The target is Repressor protein CI from unclassified Caudoviricetes, possibly a single domain of it.

Target sequence: MAKTELPNEIKTTGDRIRVARVNAGMSQIALAKAAGTSQDRISSIETGRNVPTVAVLSRIADALGVQISNLI

Starting nanobody, numbered sequentially along the chain: QVQLVETGGGLVQPGGSLKLSCAASGSTSGLHVMGWYRQAPGKQRELVATMTSTGGIHSEDSVKGRFTISRDNAKNTVYLQMNSLKPEDTAVYYCNALVLGRRMESYWGQGTQVTVSS

Co-folded model of the target and the binder:
């Protein structure tokens, strides 16, 4: 599965989440658990199909050890 | 704006050891994570090990106990000590750096070949 493949170019919030997640050695399931959401929600956020709420994005940033501003 | 230079690759027999080095230079003030990925012929590039600027480590299960990632923060250099090497470790090893600046940027080195063969 290409879910651990890093994009050559970072363009979107979803890209930033994926790059930070993979570099943290986290699966989408692990990130979803840490952020209080589902794997499907993380997958759709990473591909740009879903825009996370501020609350979800804040939990994602915390789980990844970055600031929310690094993801926007 | 960040350059990564890998060294330490080579040919080694099964059971042998190598130490890879990756030095980062340029605009490194926001350097958040450095790590190693590898790509074997015909396969996708896969994560091997990463280390955060605060010392957090992740290693893939297939290399745990055999590979050790370490970092010299003063030199912005990350190392991969590779012990008990197996033929399946044969790959090009790439250094990666994630930098948190005005925008998040990811940088790759050119790679260093590791070949494990008798």
């Amino acid at each position: 599965m290409a879910k651990t493949e890093l994009p050559n170019e970072i363009k979107t919030t979803g890209d930033r989440i994926r790059v930070a997640r993979v570099n943290a050695g986290m699966s989408q399931i692990a990130l979803a658990k840490a952020a209080g959401t589902s794997q499907d929600r993380i997958s759709s956020i990473e591909t740009g199909r879903n825009v996370p709420t501020v609350a979800v994005l804040s939990r994602i940033a915390d789980a990844l050890g970055v600031q929310i501003s690094n993801l926007i | 704006q960040v350059q990564l230079v890998e060294t330490g690759g080579g040919l080694v027999q099964p059971g042998g050891s190598l130490k890879l080095s990756c030095a980062a230079s340029g605009s490194t003030s926001g350097l958040h994570v450095m790590g190693w990925y590898r790509q074997a012929p015909g396969k996708q590039r896969e994560l091997v090990a990463t280390m955060t600027s605060t010392g957090g480590i992740h290693s893939e299960d297939s290399v745990k106990g055999r590979f050790t990632i370490s970092r010299d923060n003063a030199k912005n250099t990350v190392y991969l000590q590779m012990n008990s090497l197996k033929p399946e470790d044969t790959a090009v090893y790439y250094c990666n750096a994630l930098v948190l600046g005005r925008r998040m940027e990811s940088y790759w080195g050119q790679g260093t070949q590791v070949t494990v063969s008798s």

Every structure and every effect on binding described here comes from computation, not measurement.

Q: In round 1, what does His32Phe+Thr50His+His58Glu do to the starting nanobody?

A: It ranks worse. In CDR1, His32 only brushes target Leu64, Gly65 and Val66. In CDR2, Thr50 hydrogen-bonds to the backbone of target Asn23, and His58 rests on target Gly25. Losing the threonine hydroxyl may matter, but the variant's placement is too uncertain to tell.

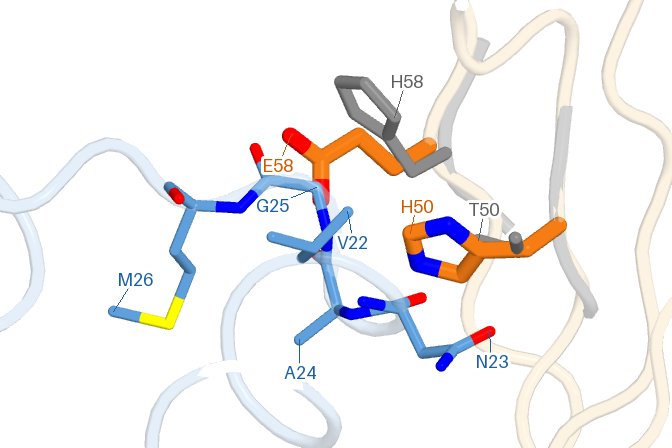
His58Glu and Thr50His, laid onto the earlier pose near target Asn23 and Gly25, with old side chains gray, new ones orange and target residues blue. In every panel, a dashed line is a polar contact in that particular model; the text counts only contacts that most of the models share.

Q: How does Val33Thr+Leu98Phe+Ser106Tyr fare in round 2?

A: It underperforms the starting design in silico. Val33 in CDR1 and Leu98 in CDR3 both lie against target Asn23, with Leu98 also reaching target Val19, while Ser106 in CDR3 meets target Ile10. The changes add a hydroxyl and aromatic bulk, but no reliable pose shows where these go.

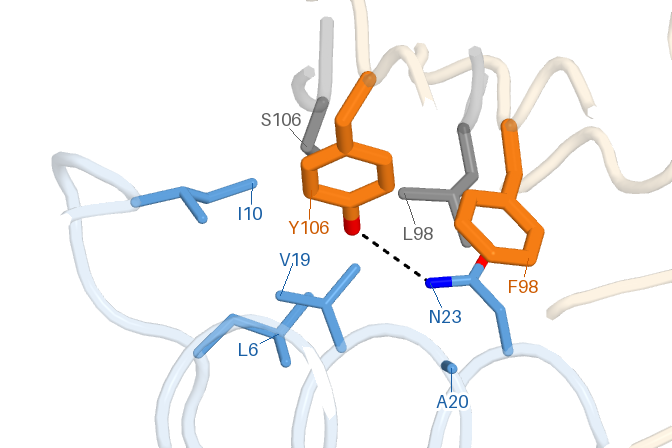
Leu98Phe and Ser106Tyr near target Ile10, Val19 and Asn23.

Q: Round 3 tries Asn96Leu+Leu100Gln in CDR3. What happens?

A: The variant is predicted to bind much more weakly. Asn96 hardly reaches target Leu6 and Asn23, whereas Leu100 sits against target Val66 and Asn70. A polar glutamine plausibly suits that valine less well, though the new contacts are unresolved.

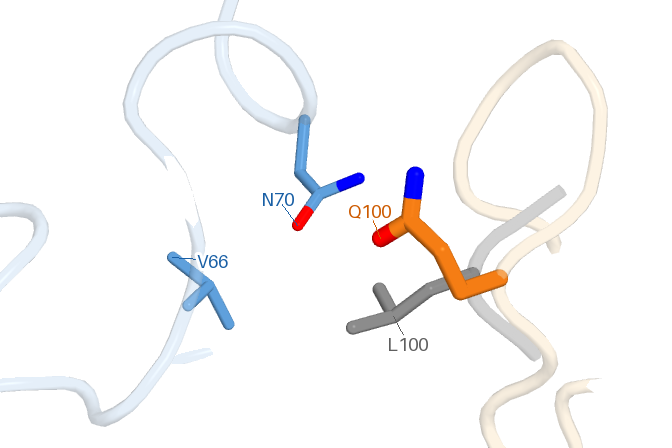
Leu100Gln, laid onto the earlier pose beside target Val66 and Asn70.

Q: What comes of His58Leu+Met104Ala in round 4?

A: The pair is expected to hurt badly. His58 gives up its ring beside target Gly25, and CDR3 loses the long methionine that lies along target Arg16, Ala20 and Asn70. Alanine probably cannot span that surface, but the modelling does not settle on an arrangement.

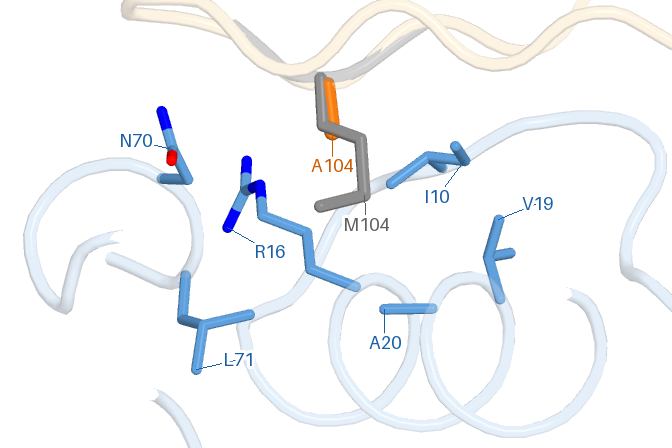
Met104Ala, laid onto the earlier pose near target Arg16, Ala20 and Asn70.

Q: And Thr50Asp+Leu100Thr in round 5?

A: This ranks far worse, with no dependable pose. Aspartate brings a negative charge to where Thr50 bonds with the backbone of target Asn23. Threonine at binder position 100 offers less nonpolar surface to target Val66. Either could be costly.

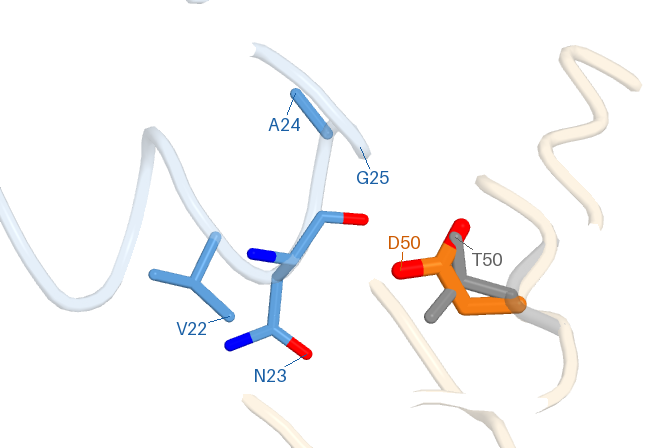
Thr50Asp, laid onto the earlier pose near target Asn23 and Ala24.

Q: What is the effect of Leu100Phe+Ser106Ala in round 6?

A: Predicted binding is weaker. Phenylalanine keeps binder position 100 hydrophobic but swaps a branched chain for a flat ring, and alanine removes the serine hydroxyl near target Ile10. Shape may matter beside target Val66, although the variant's contacts cannot be trusted.

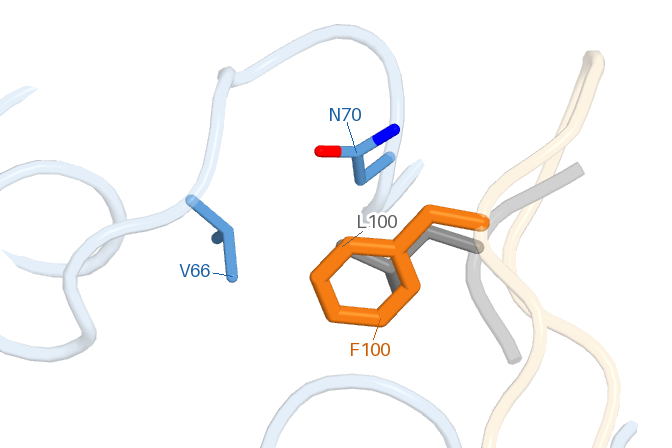
Leu100Phe beside target Val66 and Asn70.

Q: Round 7 brings Thr50Tyr+Ser106Gly. How does it compare?

A: It underperforms in silico. Tyrosine carries its hydroxyl much farther out than Thr50 does, so it may miss the backbone of target Asn23. Glycine leaves no side chain to meet target Ile10. How the variant sits remains unclear.

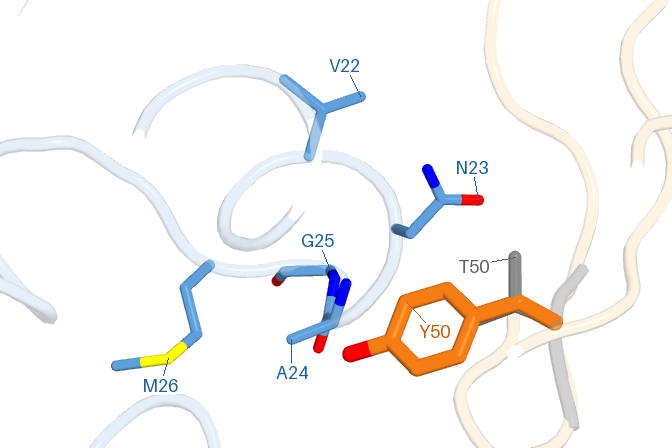
Thr50Tyr, laid onto the earlier pose near target Asn23, Ala24 and Gly25.

Q: Where does Val33Leu+Leu98Glu+Glu105Met land in round 8?

A: It ranks far worse, so the starting design remains the current lead. Val33 grows beside target Asn23, and Glu105 in CDR3, which only grazes target Ile10, loses its charge. Glutamate at binder position 98 would put a charge against nonpolar target Val19, a likely penalty that the uncertain pose cannot confirm.

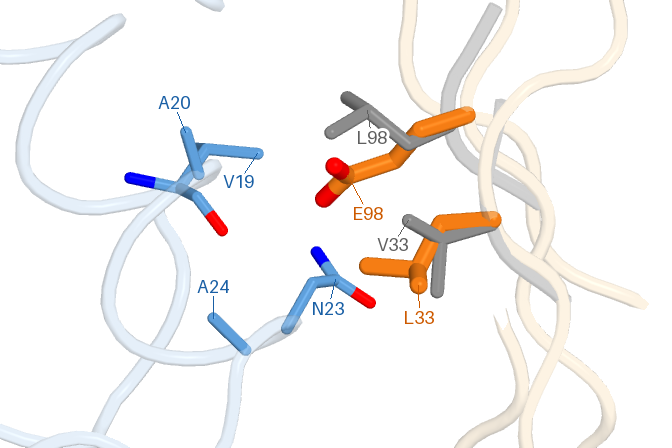
Leu98Glu and Val33Leu, laid onto the earlier pose near target Val19 and Asn23.

Q: What does Asn96Lys+Leu98Trp+Ser106Pro do to the prediction in round 9?

A: The variant is predicted to bind much more tightly and becomes the current lead. Where Asn96 hardly touched the target, Lys96 lies against target Asn23 and hydrogen-bonds to its backbone. Trp98 keeps the leucine's contacts with target Val19 and Asn23 and adds Ala20. Pro106 leaves target Ile10 and only skims Asn23.

The pose also shifts. Binder His32 now hydrogen-bonds to the backbone of target Leu64 and rests on Gly65, and binder Val33 gains target Ala24. Framework Tyr37 loses its contact with target Leu6 and its bond to Asn23, and binder Thr50 loses its bond to that asparagine's backbone. The lysine's reach and the tryptophan's broad ring plausibly suit this helix, but the three changes share the credit.

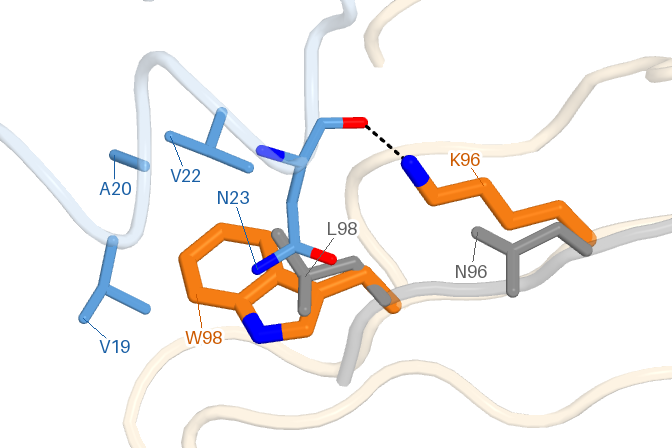
Leu98Trp and Asn96Lys near target Val19, Ala20 and Asn23, with the old binder laid onto the new pose.

Q: Round 10 adds His58Asn+Met104Ala to the current lead. What follows?

A: It outperforms the current lead in silico and replaces it. Asn58 keeps the contact that histidine makes with target Met26 in the shifted pose. Ala104 gives up the methionine's contact with target Glu9 but still meets Leu6, Ile10 and Val19, and its backbone still bonds to target Asn23.

These contacts do not explain the gain. Met104Ala also appeared in round 4, with a different partner change and a parent in which it faced another surface, so its effect may depend on context.

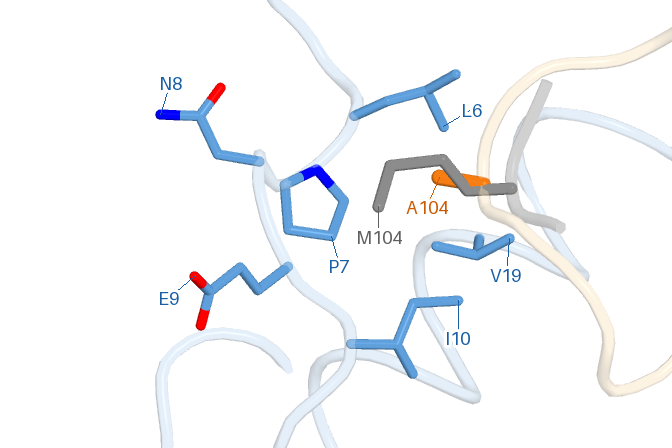
Met104Ala near target Leu6, Glu9, Ile10 and Val19.

Q: How does Thr50Ser+Leu100Ser do in round 11?

A: It is expected to hurt a great deal. Thr50 now both bonds to the backbone of target Ala24 and nestles against that residue; serine keeps only the bond. Ser100 scarcely reaches target Val66 and Asn70, and binder Ala104 loses target Ile10. The missing nonpolar contact is the likely cost.

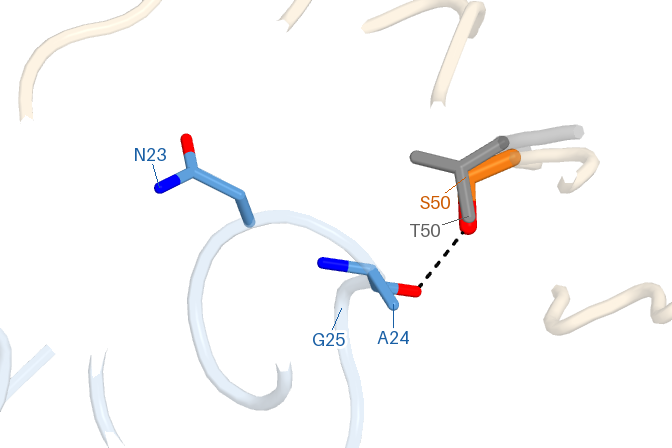
Thr50Ser near target Asn23, Ala24 and Gly25.

Q: What about His32Phe+Asn58Leu+Glu105Thr in round 12?

A: Binding is predicted to be far weaker, and the binder's position is in doubt. Phenylalanine's ring cannot make the hydrogen bond from His32 to the backbone of target Leu64, which may contribute. Asn58 also loses its amide beside target Met26, while Glu105 had only marginal contact with target Leu6.

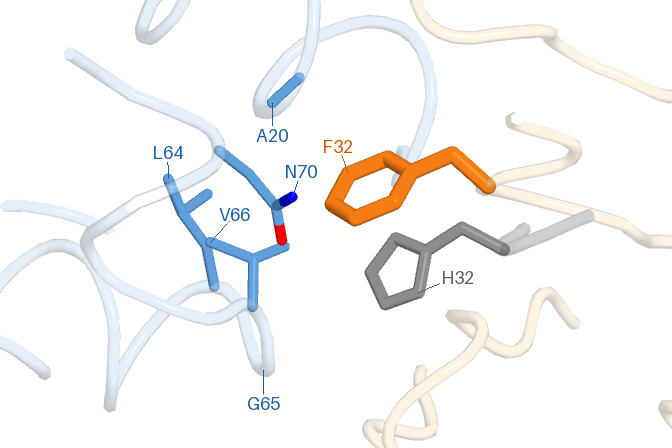
His32Phe near target Leu64, Gly65 and Val66.

Q: In round 13, what results from Lys96Asn+Trp98Ile+Ala104Leu?

A: The design ranks far worse and cannot be placed reliably. Asparagine may be too short for the bond from Lys96 to the backbone of target Asn23. Isoleucine offers less surface than tryptophan to target Val19 and Ala20, and leucine adds branched bulk near target Leu6 and Ile10.

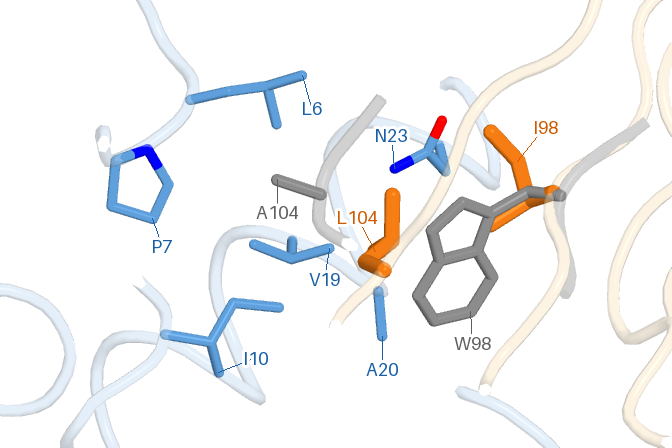
Ala104Leu and Trp98Ile, laid onto the earlier pose near target Leu6, Ile10, Val19 and Ala20.

Q: Round 14 makes Trp98Ile+Ala104Leu with Lys96 left in place. How does that rank?

A: Far worse than the current lead, again without a credible pose. These two changes are therefore enough for a large predicted loss. Both border target Val19, so shrinking one side chain while enlarging the other may spoil the fit there.

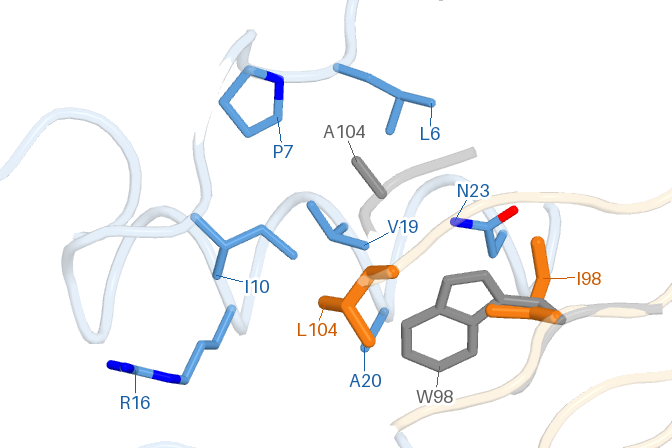
Ala104Leu and Trp98Ile, laid onto the earlier pose around target Ile10, Val19 and Asn23.

Q: What does round 15 show for His32Pro+Leu100Tyr?

A: The pair underperforms heavily in silico. Pro32 loses the bond to target Leu64 and the contact with Gly65, and just grazes Val66. Tyr100 keeps target Asn70 but loses Val66, and binder Ala104 loses target Leu6. Binder Thr52 gains target Gly65 and binder Arg102 forms a salt bridge with target Glu9, but these apparently do not compensate.

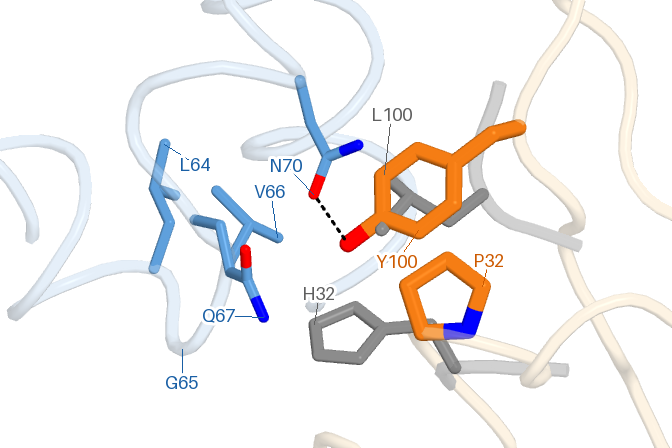
Leu100Tyr and His32Pro near target Leu64, Gly65, Val66 and Asn70.

Q: How is Arg103Lys+Pro106Ala judged in round 16?

A: It is expected to hurt severely, and no trustworthy pose emerges. Arg103 only brushes target Ile10 and Val19, and Pro106 only skims target Asn23, so direct contacts do not account for the drop. Proline restricts the backbone and may help hold CDR3 in shape.

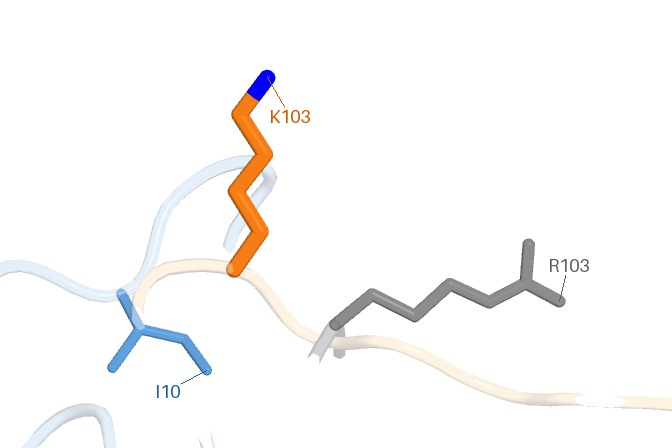
Arg103Lys near target Ile10.

Q: What happens with Trp98Asn+Leu100Ile+Ala104Val in round 17?

A: The variant is predicted to bind far more weakly. A small polar amide replaces the ring covering target Val19, Ala20 and Asn23. Isoleucine and valine branch close to the backbone, which might disturb the fit at target Val66 and Ile10 respectively. The new contacts are undetermined.

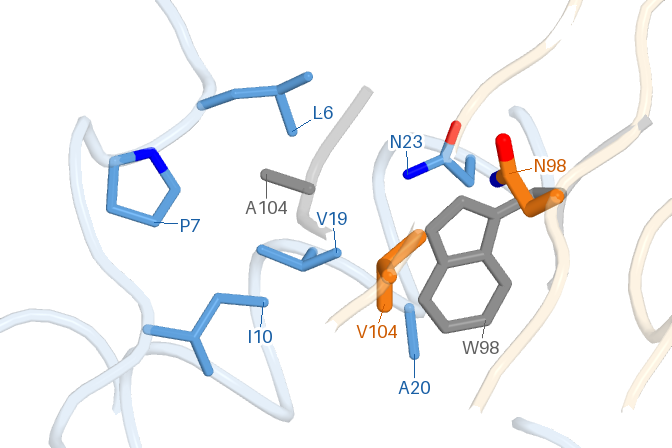
Ala104Val and Trp98Asn, laid onto the earlier pose near target Ile10, Val19, Ala20 and Asn23.

Q: In round 18, how does Asn58Leu+Glu105Thr+Pro106Asp turn out?

A: It ranks far worse, with its placement uncertain. Only Asn58 had substantial contact, with target Met26; Glu105 and Pro106 lay at the fringe, by target Leu6 and Asn23. The contacts say little here, though losing the proline could loosen CDR3.

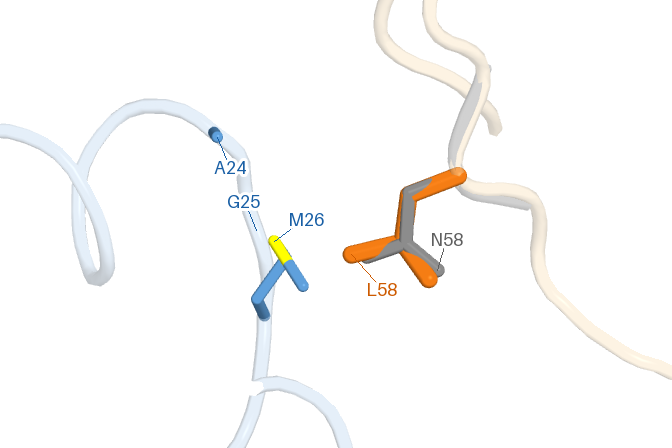
Asn58Leu, laid onto the earlier pose near target Gly25 and Met26.

The best design overall is the one from round 10, carrying His58Asn+Asn96Lys+Leu98Trp+Met104Ala+Ser106Pro. It ranks far better than the start, and its interface is predicted with confidence.

Final sequence: QVQLVETGGGLVQPGGSLKLSCAASGSTSGLHVMGWYRQAPGKQRELVATMTSTGGINSEDSVKGRFTISRDNAKNTVYLQMNSLKPEDTAVYYCKAWVLGRRAEPYWGQGTQVTVSS

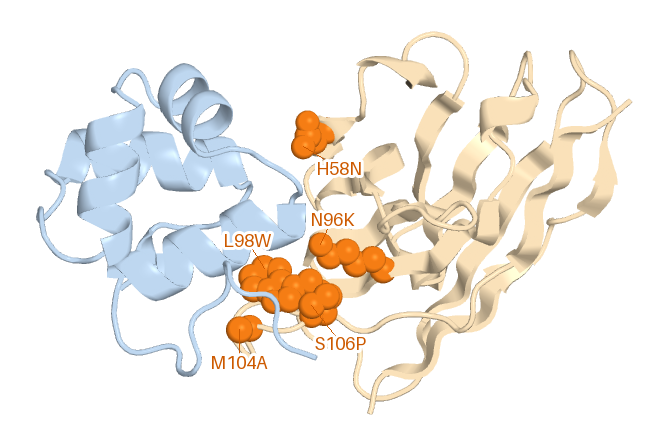
The whole final complex, with the target pale blue, the binder pale orange and the side chains that differ from the start as orange spheres.

The predictions favor a binder centred on the target helix from Val19 to Ala24. On the binder, that means a long hydrogen-bond donor, Lys96, reaching the backbone of target Asn23, and a broad ring, Trp98, covering target Val19 and Ala20. Small Ala104 fits against target Leu6, Ile10 and Val19 while its backbone bonds to Asn23. Binder Val33 and Thr50 meet target Ala24, the threonine supplying both a hydrogen bond and nonpolar contact, and binder Leu47 and Asn58 rest on the target loop at Gly25 and Met26.

At the neighbouring patch, the predictions favor binder His32, a ring able to bond to the backbone of target Leu64, and binder Leu100 against target Val66 and Asn70. They count against variants that replace His32, Thr50 or Leu100, shrink Trp98, put leucine at binder position 58, place a branched side chain at 104 or remove Pro106. Since every round combines changes, these preferences are inferences about each position.